A binder for this site has to satisfy two kinds of chemistry at once: strands whose backbones offer hydrogen bonds, and helices that present leucines and other nonpolar side chains. The target is a putative short-chain dehydrogenase/reductase from Penicillium digitatum, possibly just one domain of it. No binding measurements enter here, and every structure and outcome is a prediction.

Target sequence: MPGGLGGLGSSIGQKLRQQGARLAILYAPFEAARRDELLESGYGASGNLDDIYTYECDITSPDSVQAAFNSLEKELIDPSSSSPSKRAFPSLLINTAGYVSLSDMETAPPEETLMHLTVNLYGLTLCSQAFLRLRH

Starting 93-residue minibinder: SKILKKLKKAKTLAEFFQVLVKPENKKFQKYAKKRGFLIFDFSPGGKLPKVKSKKELEKLIDDLIKKAGKYLKPGDVVIVITHNKKPKKYKKQ

Structure prediction before any mutation:
């Protein structure tokens, strides 16, 4: 599957937009150079992209998660900094990020075990916690 | 025990972690639902590895959207997390 701005992420995102949702996309740093290309290929057929906001975020870094969610809050959530036309309620969090190792349990390198824990558990938990804080 | 039986079926690292972490994810989803929202884990570590075809993937997405529609109002912002790390090489020769 391509990076998160394409493929699975854009399929979900496009259907959410059809329900009237605005999107805040947290994209991985390795996708940054292709961000505009991936947005166009995933969403460009719909025309106007004014309902899509993007924030670079390494979900395995607490500082990166905090920075991404602070920017999102400032632009879209916080009444003191967001414009009324942009202000929105953060209703859902959808995770399409993940790390998968197909290595056998008996022979899997320890670094792959660490990646499962770091990306799939730690990173998702950090983002879930930041999302819960937005909902207050 | 049921957990031990399931662990015997888990041949890959990914399958092993699914058995260990899935109950905790269910607890968190129950908590979020009581507060009027859902956090969907639609990642390779979650539901994606069980998908065998494009048609199965489309059905999984449609089910997600139907469930999300119960909590989503027009104008809401939905936060979508995409890939976090570059794919690691794990292909065997």
């Amino acid at each position: 599957m391509p990076g998160g701005l394409g493929g699975l992420g854009s399929s979900i995102g496009q259907k959410l937009r059809q329900q009237g949702a605005r999107l805040a996309i947290l994209y991985a740093p390795f996708e940054a150079a292709r961000r505009d290309e991936l947005l166009e290929s995933g969403y460009g057929a719909s025309g106007n992209l004014d309902d899509i906001y993007t924030y670079e975020c390494d979900i395995t870094s607490p500082d990166s998660v905090q920075a991404a969610f602070n920017s999102l809050e400032k632009e879209l959530i916080d009444p003191s900094s967001s414009s009324p036309s942009k202000r929105a309620f953060p209703s859902l969090l959808i995770n399409t990020a993940g790390y998968v190792s197909l290595s056998d349990m008996e022979t899997a390198p320890p670094e792959e075990t660490l990646m499962h824990l770091t990306v799939n558990l730690y990173g998702l938990t950090l983002c879930s916690q930041a999302f819960l804080r937005l909902r207050h | 025990s049921k957990i031990l039986k399931k662990l015997k079926k888990a041949k890959t690292l990914a399958e092993f972690f699914q058995v260990l972490v899935k109950p905790e994810n269910k607890k968190f989803q129950k908590y979020a639902k009581k507060r009027g929202f859902l956090i969907f884990d639609f990642s390779p570590g979650g539901k994606l590895p069980k998908v065998k075809s494009k048609k199965e993937l489309e059905k999984l997405i449609d089910d997600l959207i139907k469930k999300a529609g119960k909590y989503l109002k027009p104008g809401d912002v939905v936060i979508v997390i995409t890939h976090n790390k570059k794919p690691k090489k794990y292909k065997k020769q």

The minibinder began with two strands paired to the target's strands and with its second and third helices against the target's helices. Each round made two substitutions in the working design, meaning the best binder up to that point.

## Round 1

F42->L with P44->L appeared to have no effect on predicted binding, so the starting binder remained the working design. In the loop after the first strand, the smaller L42 kept the backbone bond to the target's N95 and the contact with L8, but let go of I12 and T96. L44 traded the target's G98 and V100 for N120. The loop apparently tolerated some nonpolar repacking.

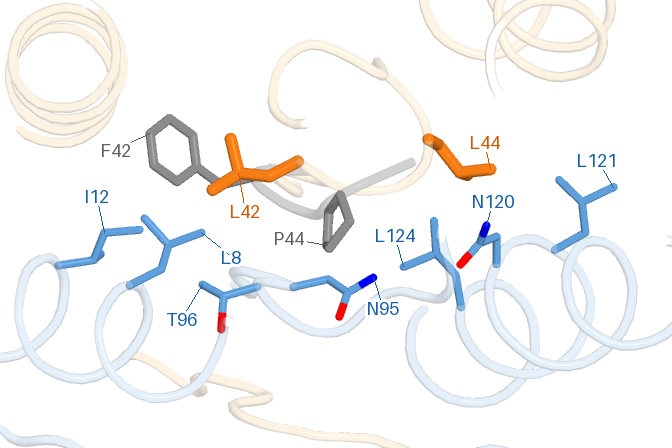
F42->L and P44->L near the target's L8, N95 and N120, with old side chains gray, new ones orange and target residues blue. Only one of the repeated predictions is pictured each time, with dashes for its possible hydrogen bonds; the description keeps to bonds found in a majority of the models.

## Round 2

The variant with F40->V and V78->M gave a predicted affinity loss and was dropped. Both strand positions kept their backbone bonds, but both lost the target's I94, while M78 picked up L23. Uncovering I94 from two sides may have hurt, or flexible methionine may have suited the strand less than branched valine.

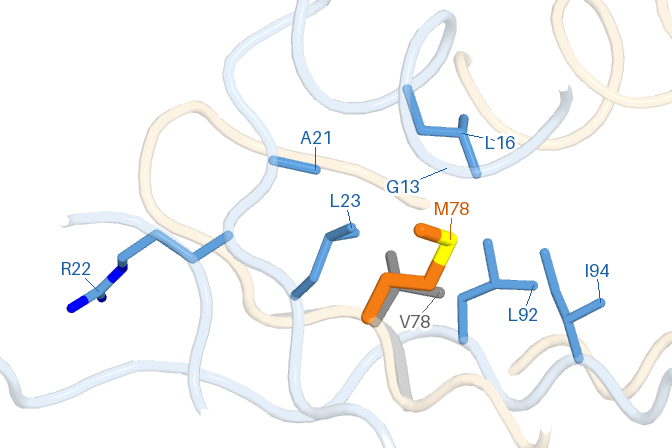
V78->M near the target's L16, L23, L92 and I94.

## Round 3

In terms of binding the target, L64->R with L72->K made the binder far inferior to the working design in the prediction. The binder's L64, in the third helix, had rested on the target's I12, and arginine found no lasting partner. K72, in the following loop, still reached the target's Q19 and A21. Placing charges beside a largely nonpolar surface was a plausible cause, though the blame could not be divided.

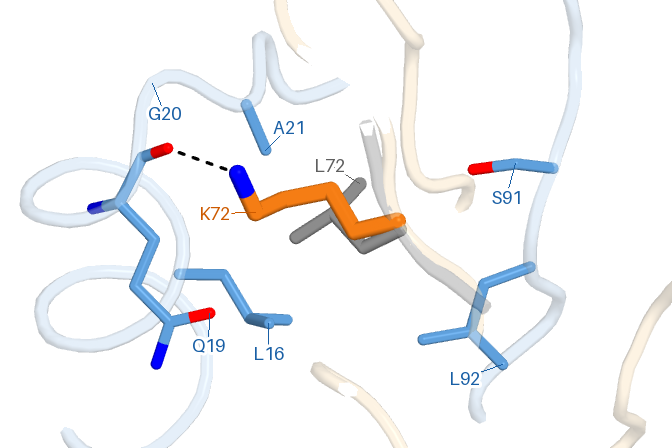
L72->K near the target's L16, Q19 and A21.

## Round 4

F37->T with V77->L appeared to improve predicted binding, and both were carried forward. Just before the first strand, T37 gave up the target's L132 and R135, kept F131 and met F89 and S91. Its neighbor L38 gained a backbone bond to the target's S91, extending the strand pairing. In the second strand, the longer L77 exchanged the target's A88 for helix residues L76 and I77. Better pairing, deeper nonpolar packing or both could have been responsible.

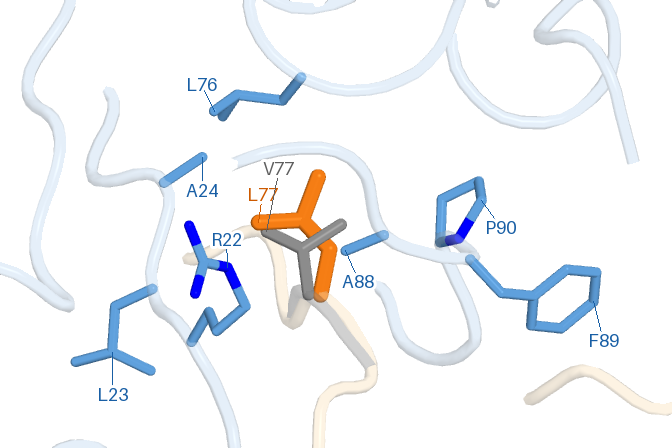
V77->L near the target's R22, A24, L76 and P90.

## Round 5

Combining F17->I and A32->E, both in the second helix, gave a predicted affinity loss. Isoleucine retained the target's H116 and L117 but missed T113, which the phenyl ring had covered. A32 had only grazed the target's F131 and L132, and glutamate made no stable contact. Reduced coverage and a charge near nonpolar residues were both possible costs.

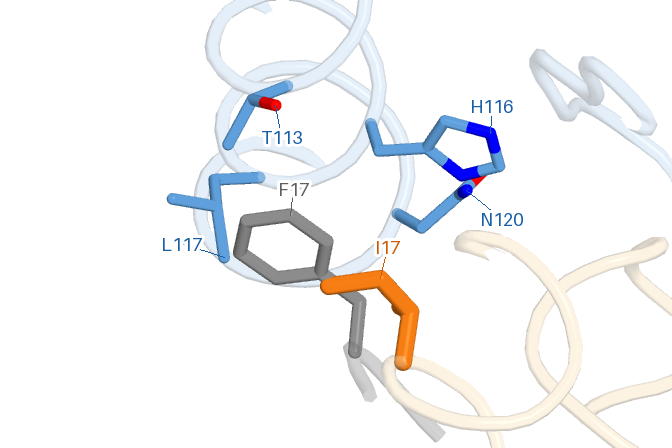
F17->I near the target's T113, H116 and L117.

## Round 6

For target binding, P44->T with L77->Q presumably left the binder inferior to the working design, as modelled. T44 lost proline's contacts with the target's G98, V100 and N120. Q77 formed hydrogen bonds with the target's R22 and S91 but gave up all of leucine's packing, including L76, I77 and P90. The new polar contacts apparently could not repay the nonpolar ones lost.

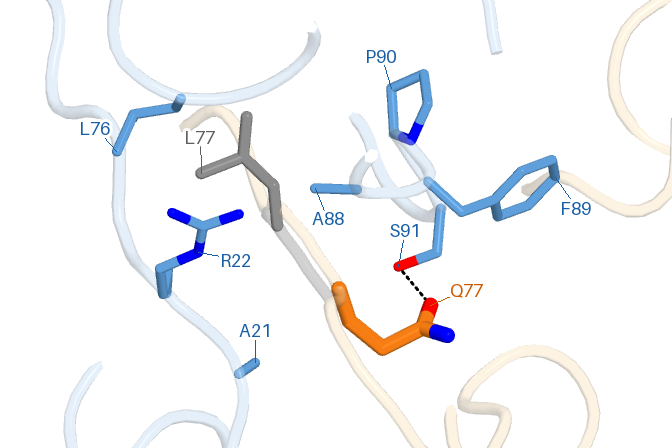
L77->Q near the target's R22, L76, P90 and S91.

## Round 7

V21->I with G75->F appeared to impair predicted binding. In the second helix, I21 touched the target's N120 and L121 just as valine had. In the loop before the second strand, F75 reached the target's L16 but lost glycine's backbone bond to G20. That made position 75 the likelier problem, since glycine can adopt backbone angles that strain other residues.

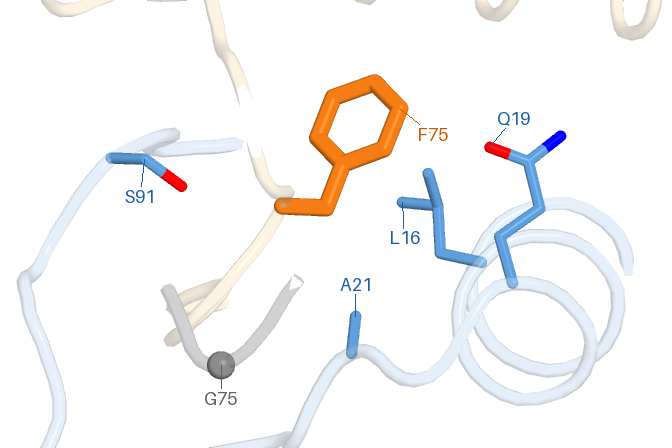
G75->F near the target's L16, Q19 and A21, with the old binder superimposed on the new pose.

## Round 8

The variant carrying I65->G and A68->G showed a large predicted affinity loss. The binder's I65 had packed against the target's K15 and L16, whereas glycine merely brushed Q19. G68 lost alanine's light touch on the target's L16 and L92. Two glycines about a turn apart probably also destabilized the third helix, because their flexibility makes helix formation costly.

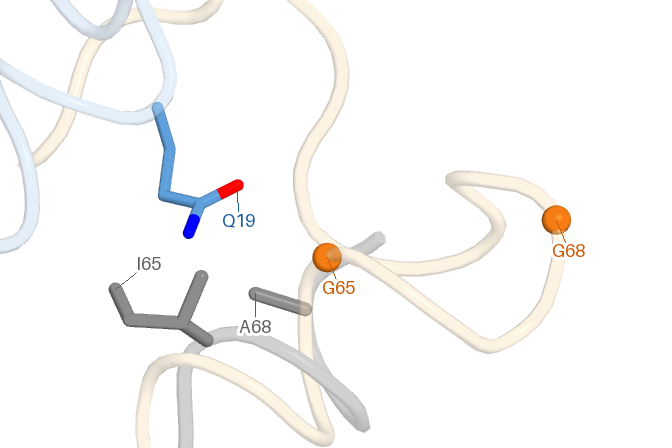
I65->G and A68->G near the target's Q19, with the old binder superimposed on the new pose.

## Round 9

In predicted binding, D62->P with I81->L put the binder on par with the working design, which was kept. Proline removed the third helix's salt bridge to the target's K15. In the second strand, L81 preserved isoleucine's backbone bonds and packing and added the target's L26. Either the salt bridge was worth little or the extra packing offset its loss.

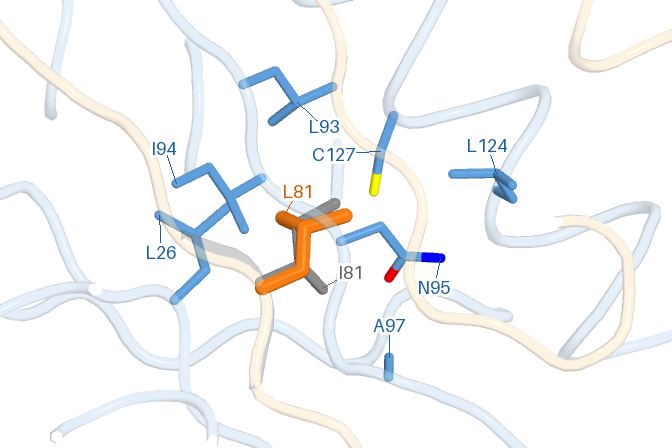
I81->L near the target's L26, L93, N95 and C127.

## Round 10

D41->A with D62->I appeared to weaken predicted binding. A41, in the first strand, lost a hydrogen bond to the target's N95 and contact with L124, while I62 lost the K15 salt bridge. The binder's L38 also lost its backbone bond to the target's S91. Since round 9 had shed the salt bridge without net harm, suspicion fell more on position 41.

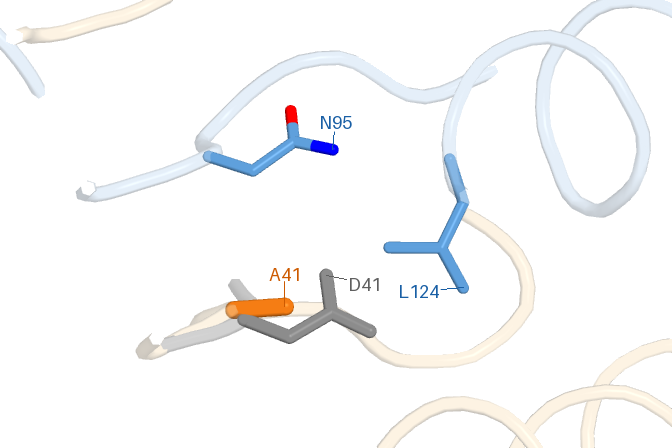
D41->A near the target's N95 and L124.

## Round 11

Making I79->E and Y90->H together gave predicted affinity parity, and neither was kept. In the second strand, E79 held its backbone bonds and the target's L26 and F131 but lost F69, L72 and L93. Position 90, in the binder's tail, had no regular partner before or after. A carboxylate in so nonpolar a spot would normally be costly, and the contacts did not explain the tolerance.

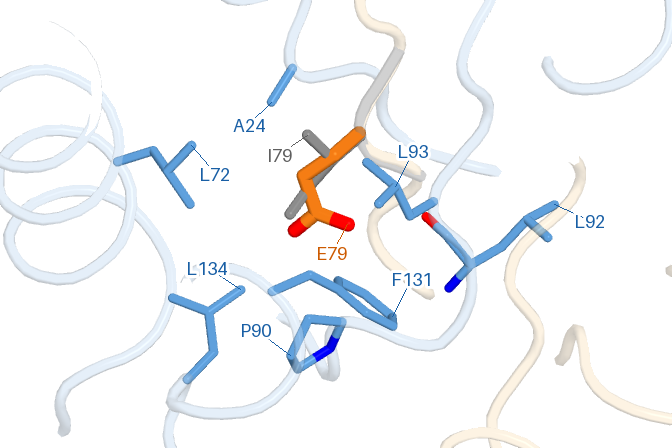
I79->E near the target's L72, L93 and F131.

## Round 12

As a binder of the target, the design with L57->W and I79->V was predicted to be inferior to the working design. W57, in the third helix, kept the target's L8 and added M1, while V79 retained all of isoleucine's partners. The contacts offered little explanation, although tryptophan may have been too bulky.

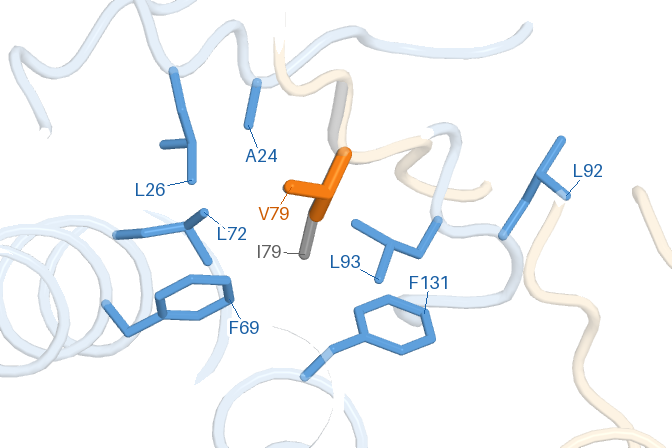
I79->V near the target's L26, F69, L72 and F131.

## Round 13

L38->Y with I81->V appeared to leave predicted binding about the same, and the working design stood. Y38 lost packing on the target's L92, and V81 lost L93 and N95 while keeping C127. Both strand positions preserved their backbone bonds, which may have mattered more than side-chain size. The binder's D41 also lost its bond to the target's N95, so that bond alone probably did not explain round 10.

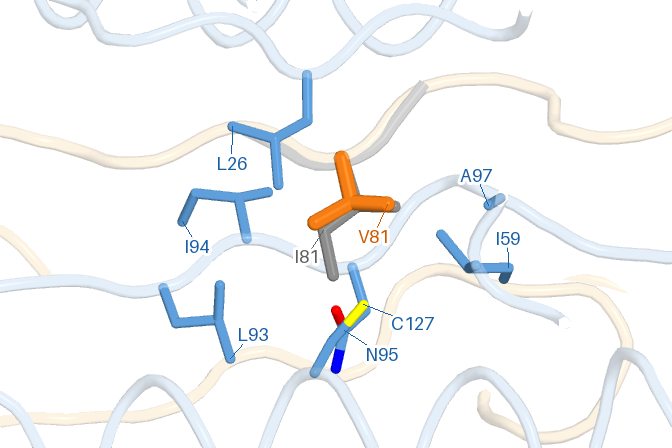
I81->V near the target's L93, N95 and C127.

## Round 14

The A14->H and G75->E variant came with a predicted affinity loss. Early in the second helix, H14 touched the target's V100 but lost alanine's backbone bond to S101. E75 bonded to the backbone of the target's F89 in place of G20. Both replacements of G75 had now lost the G20 bond and fared worse, though neither was tested alone.

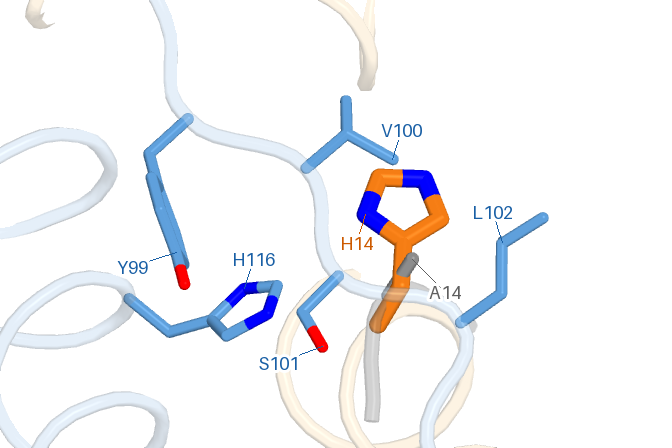
A14->H near the target's V100, S101 and H116.

## Round 15

For binding the target, S43->Q with L48->F presumably left the binder level with the working design in the prediction, and neither was adopted. Q43 skimmed the target's N95, A97 and L124 as serine had, plus N120. Position 48 had no persistent contact either way. These loop side chains probably lay too far toward the margin to matter.

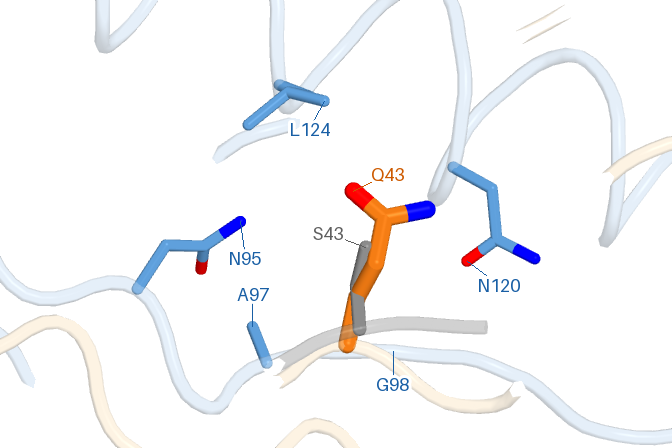
S43->Q near the target's N95, A97, N120 and L124.

## Round 16

T82->I with H83->Y appeared to strengthen predicted binding, and both entered the working design. At the end of the second strand, I82 gave up threonine's hydrogen bond to the target's E31, packed on I25 and E31, and added a backbone bond to A28. H83 had touched only the target's F30, whereas Y83 also reached A28, I59, T60, A97 and V119 and bonded to the backbone of G98. The larger ring seemed to fill an underused pocket, but its share of the gain was not isolated.

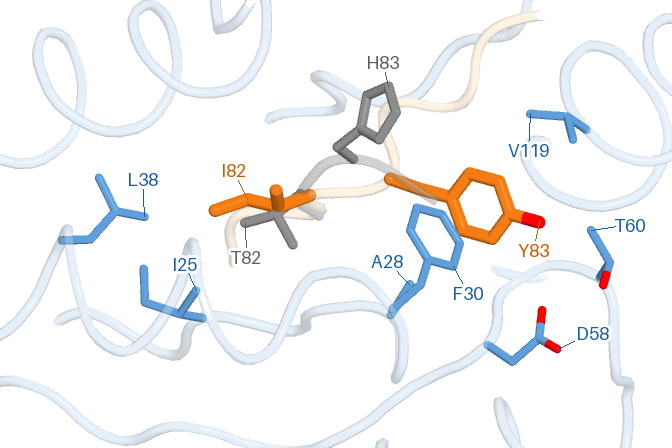
T82->I and H83->Y near the target's I25, A28, F30, T60 and V119.

## Round 17

The variant with V78->A and V80->I reached predicted affinity parity and was set aside. A78 lost the target's L16, L23 and I94 but kept L92, while I80 shifted from I25 to I94. The second strand's backbone bonds at both positions survived. The larger side chain may have compensated for the smaller by taking over I94.

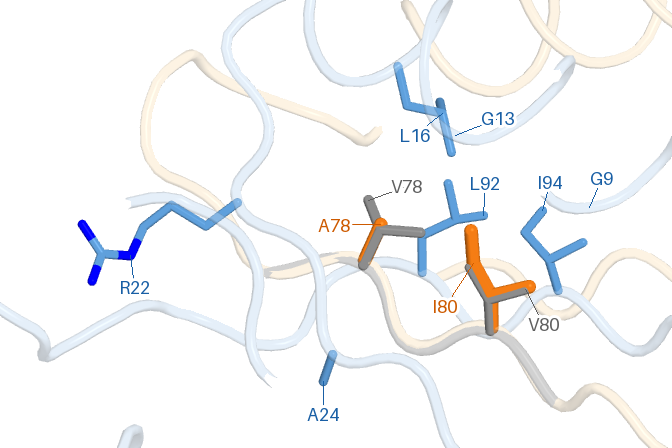
V78->A and V80->I near the target's L16, L92 and I94.

## Round 18

In modelled binding, F40->G with N84->D left the binder on par with the working design, so nothing was carried forward. G40 still paired with the backbone of the target's L93 and N95, and the phenyl ring had already lost its I94 contact in round 4. In the loop after the second strand, D84 kept asparagine's contacts and added a hydrogen bond to the backbone of the target's L5. Position 40 seemed by then to contribute mainly backbone.

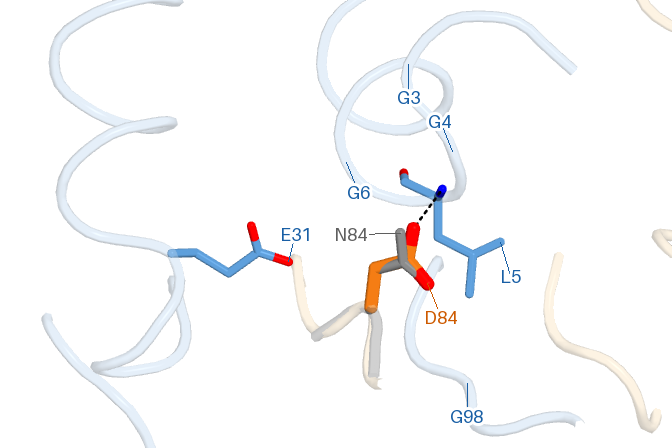
N84->D near the target's G4, L5 and E31.

## Round 19

F17->W with I79->L appeared to impair predicted binding and was discarded. W17 kept the target's H116 and L117 but lost T113, just as isoleucine had in round 5. L79 retained every contact and added the target's A24. Given that even glutamate had been tolerated at 79, the fit at position 17 was the likelier cause.

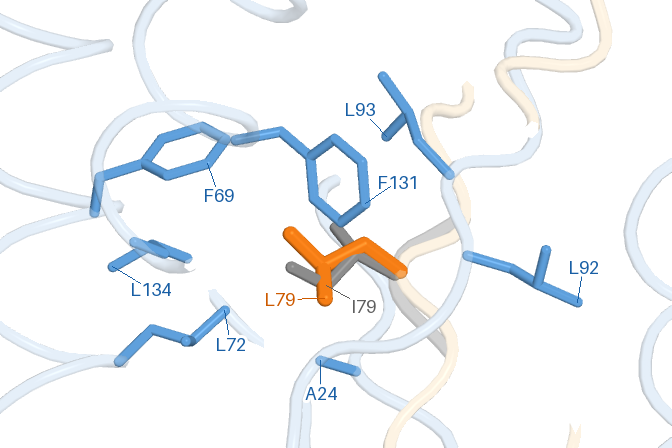
I79->L near the target's A24, F69, L72 and F131.

## What the target wants

The best design came from round 16 and carried F37->T, V77->L, T82->I and H83->Y. Its predicted binding was far better than the starting binder's, and its interface was modelled with confidence.

Final sequence: SKILKKLKKAKTLAEFFQVLVKPENKKFQKYAKKRGTLIFDFSPGGKLPKVKSKKELEKLIDDLIKKAGKYLKPGDLVIVIIYNKKPKKYKKQ

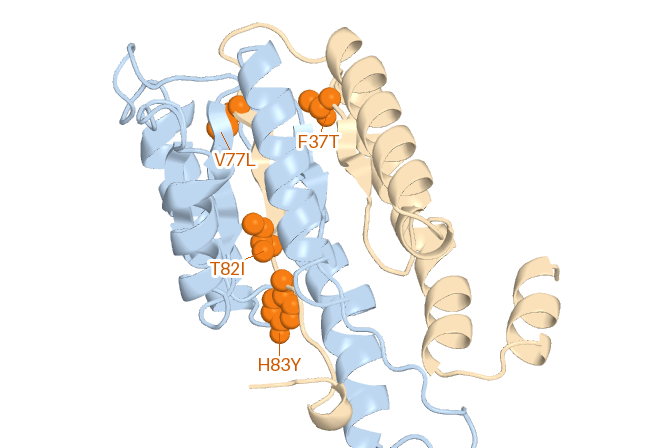
The final complex, with the target pale blue, the binder pale orange and side chains that differ from the start as orange spheres.

The predictions favored a binder built on backbone pairing, with binder residues 38 to 42 along the target's S91 to N95, and 76 to 82 between the target's R22 to A28 and F89 to T96. Side chains at binder positions 38, 40, 78, 80 and 81 had some latitude where those bonds survived, as did 79 despite its nonpolar surroundings.

Around that framework, the preferred binder had a small residue at 37, leucine at 77 reaching the target's L76 and I77, isoleucine at 82, and tyrosine at 83 between the target's F30, I59 and V119. Its helices were best left with F17 across the target's T113, H116 and L117, and with nonpolar L64 and I65 against the target's I12 and L16. Keeping the binder's A14, D41 and G75 also looked prudent, while its salt bridge to the target's K15 seemed dispensable.

Because every substitution came with a partner, these preferences remained inferences. The predictions argued against polar replacements at binder positions 44 and 77, and most strongly against charges at 64 and 72 together or a pair of glycines in the third helix.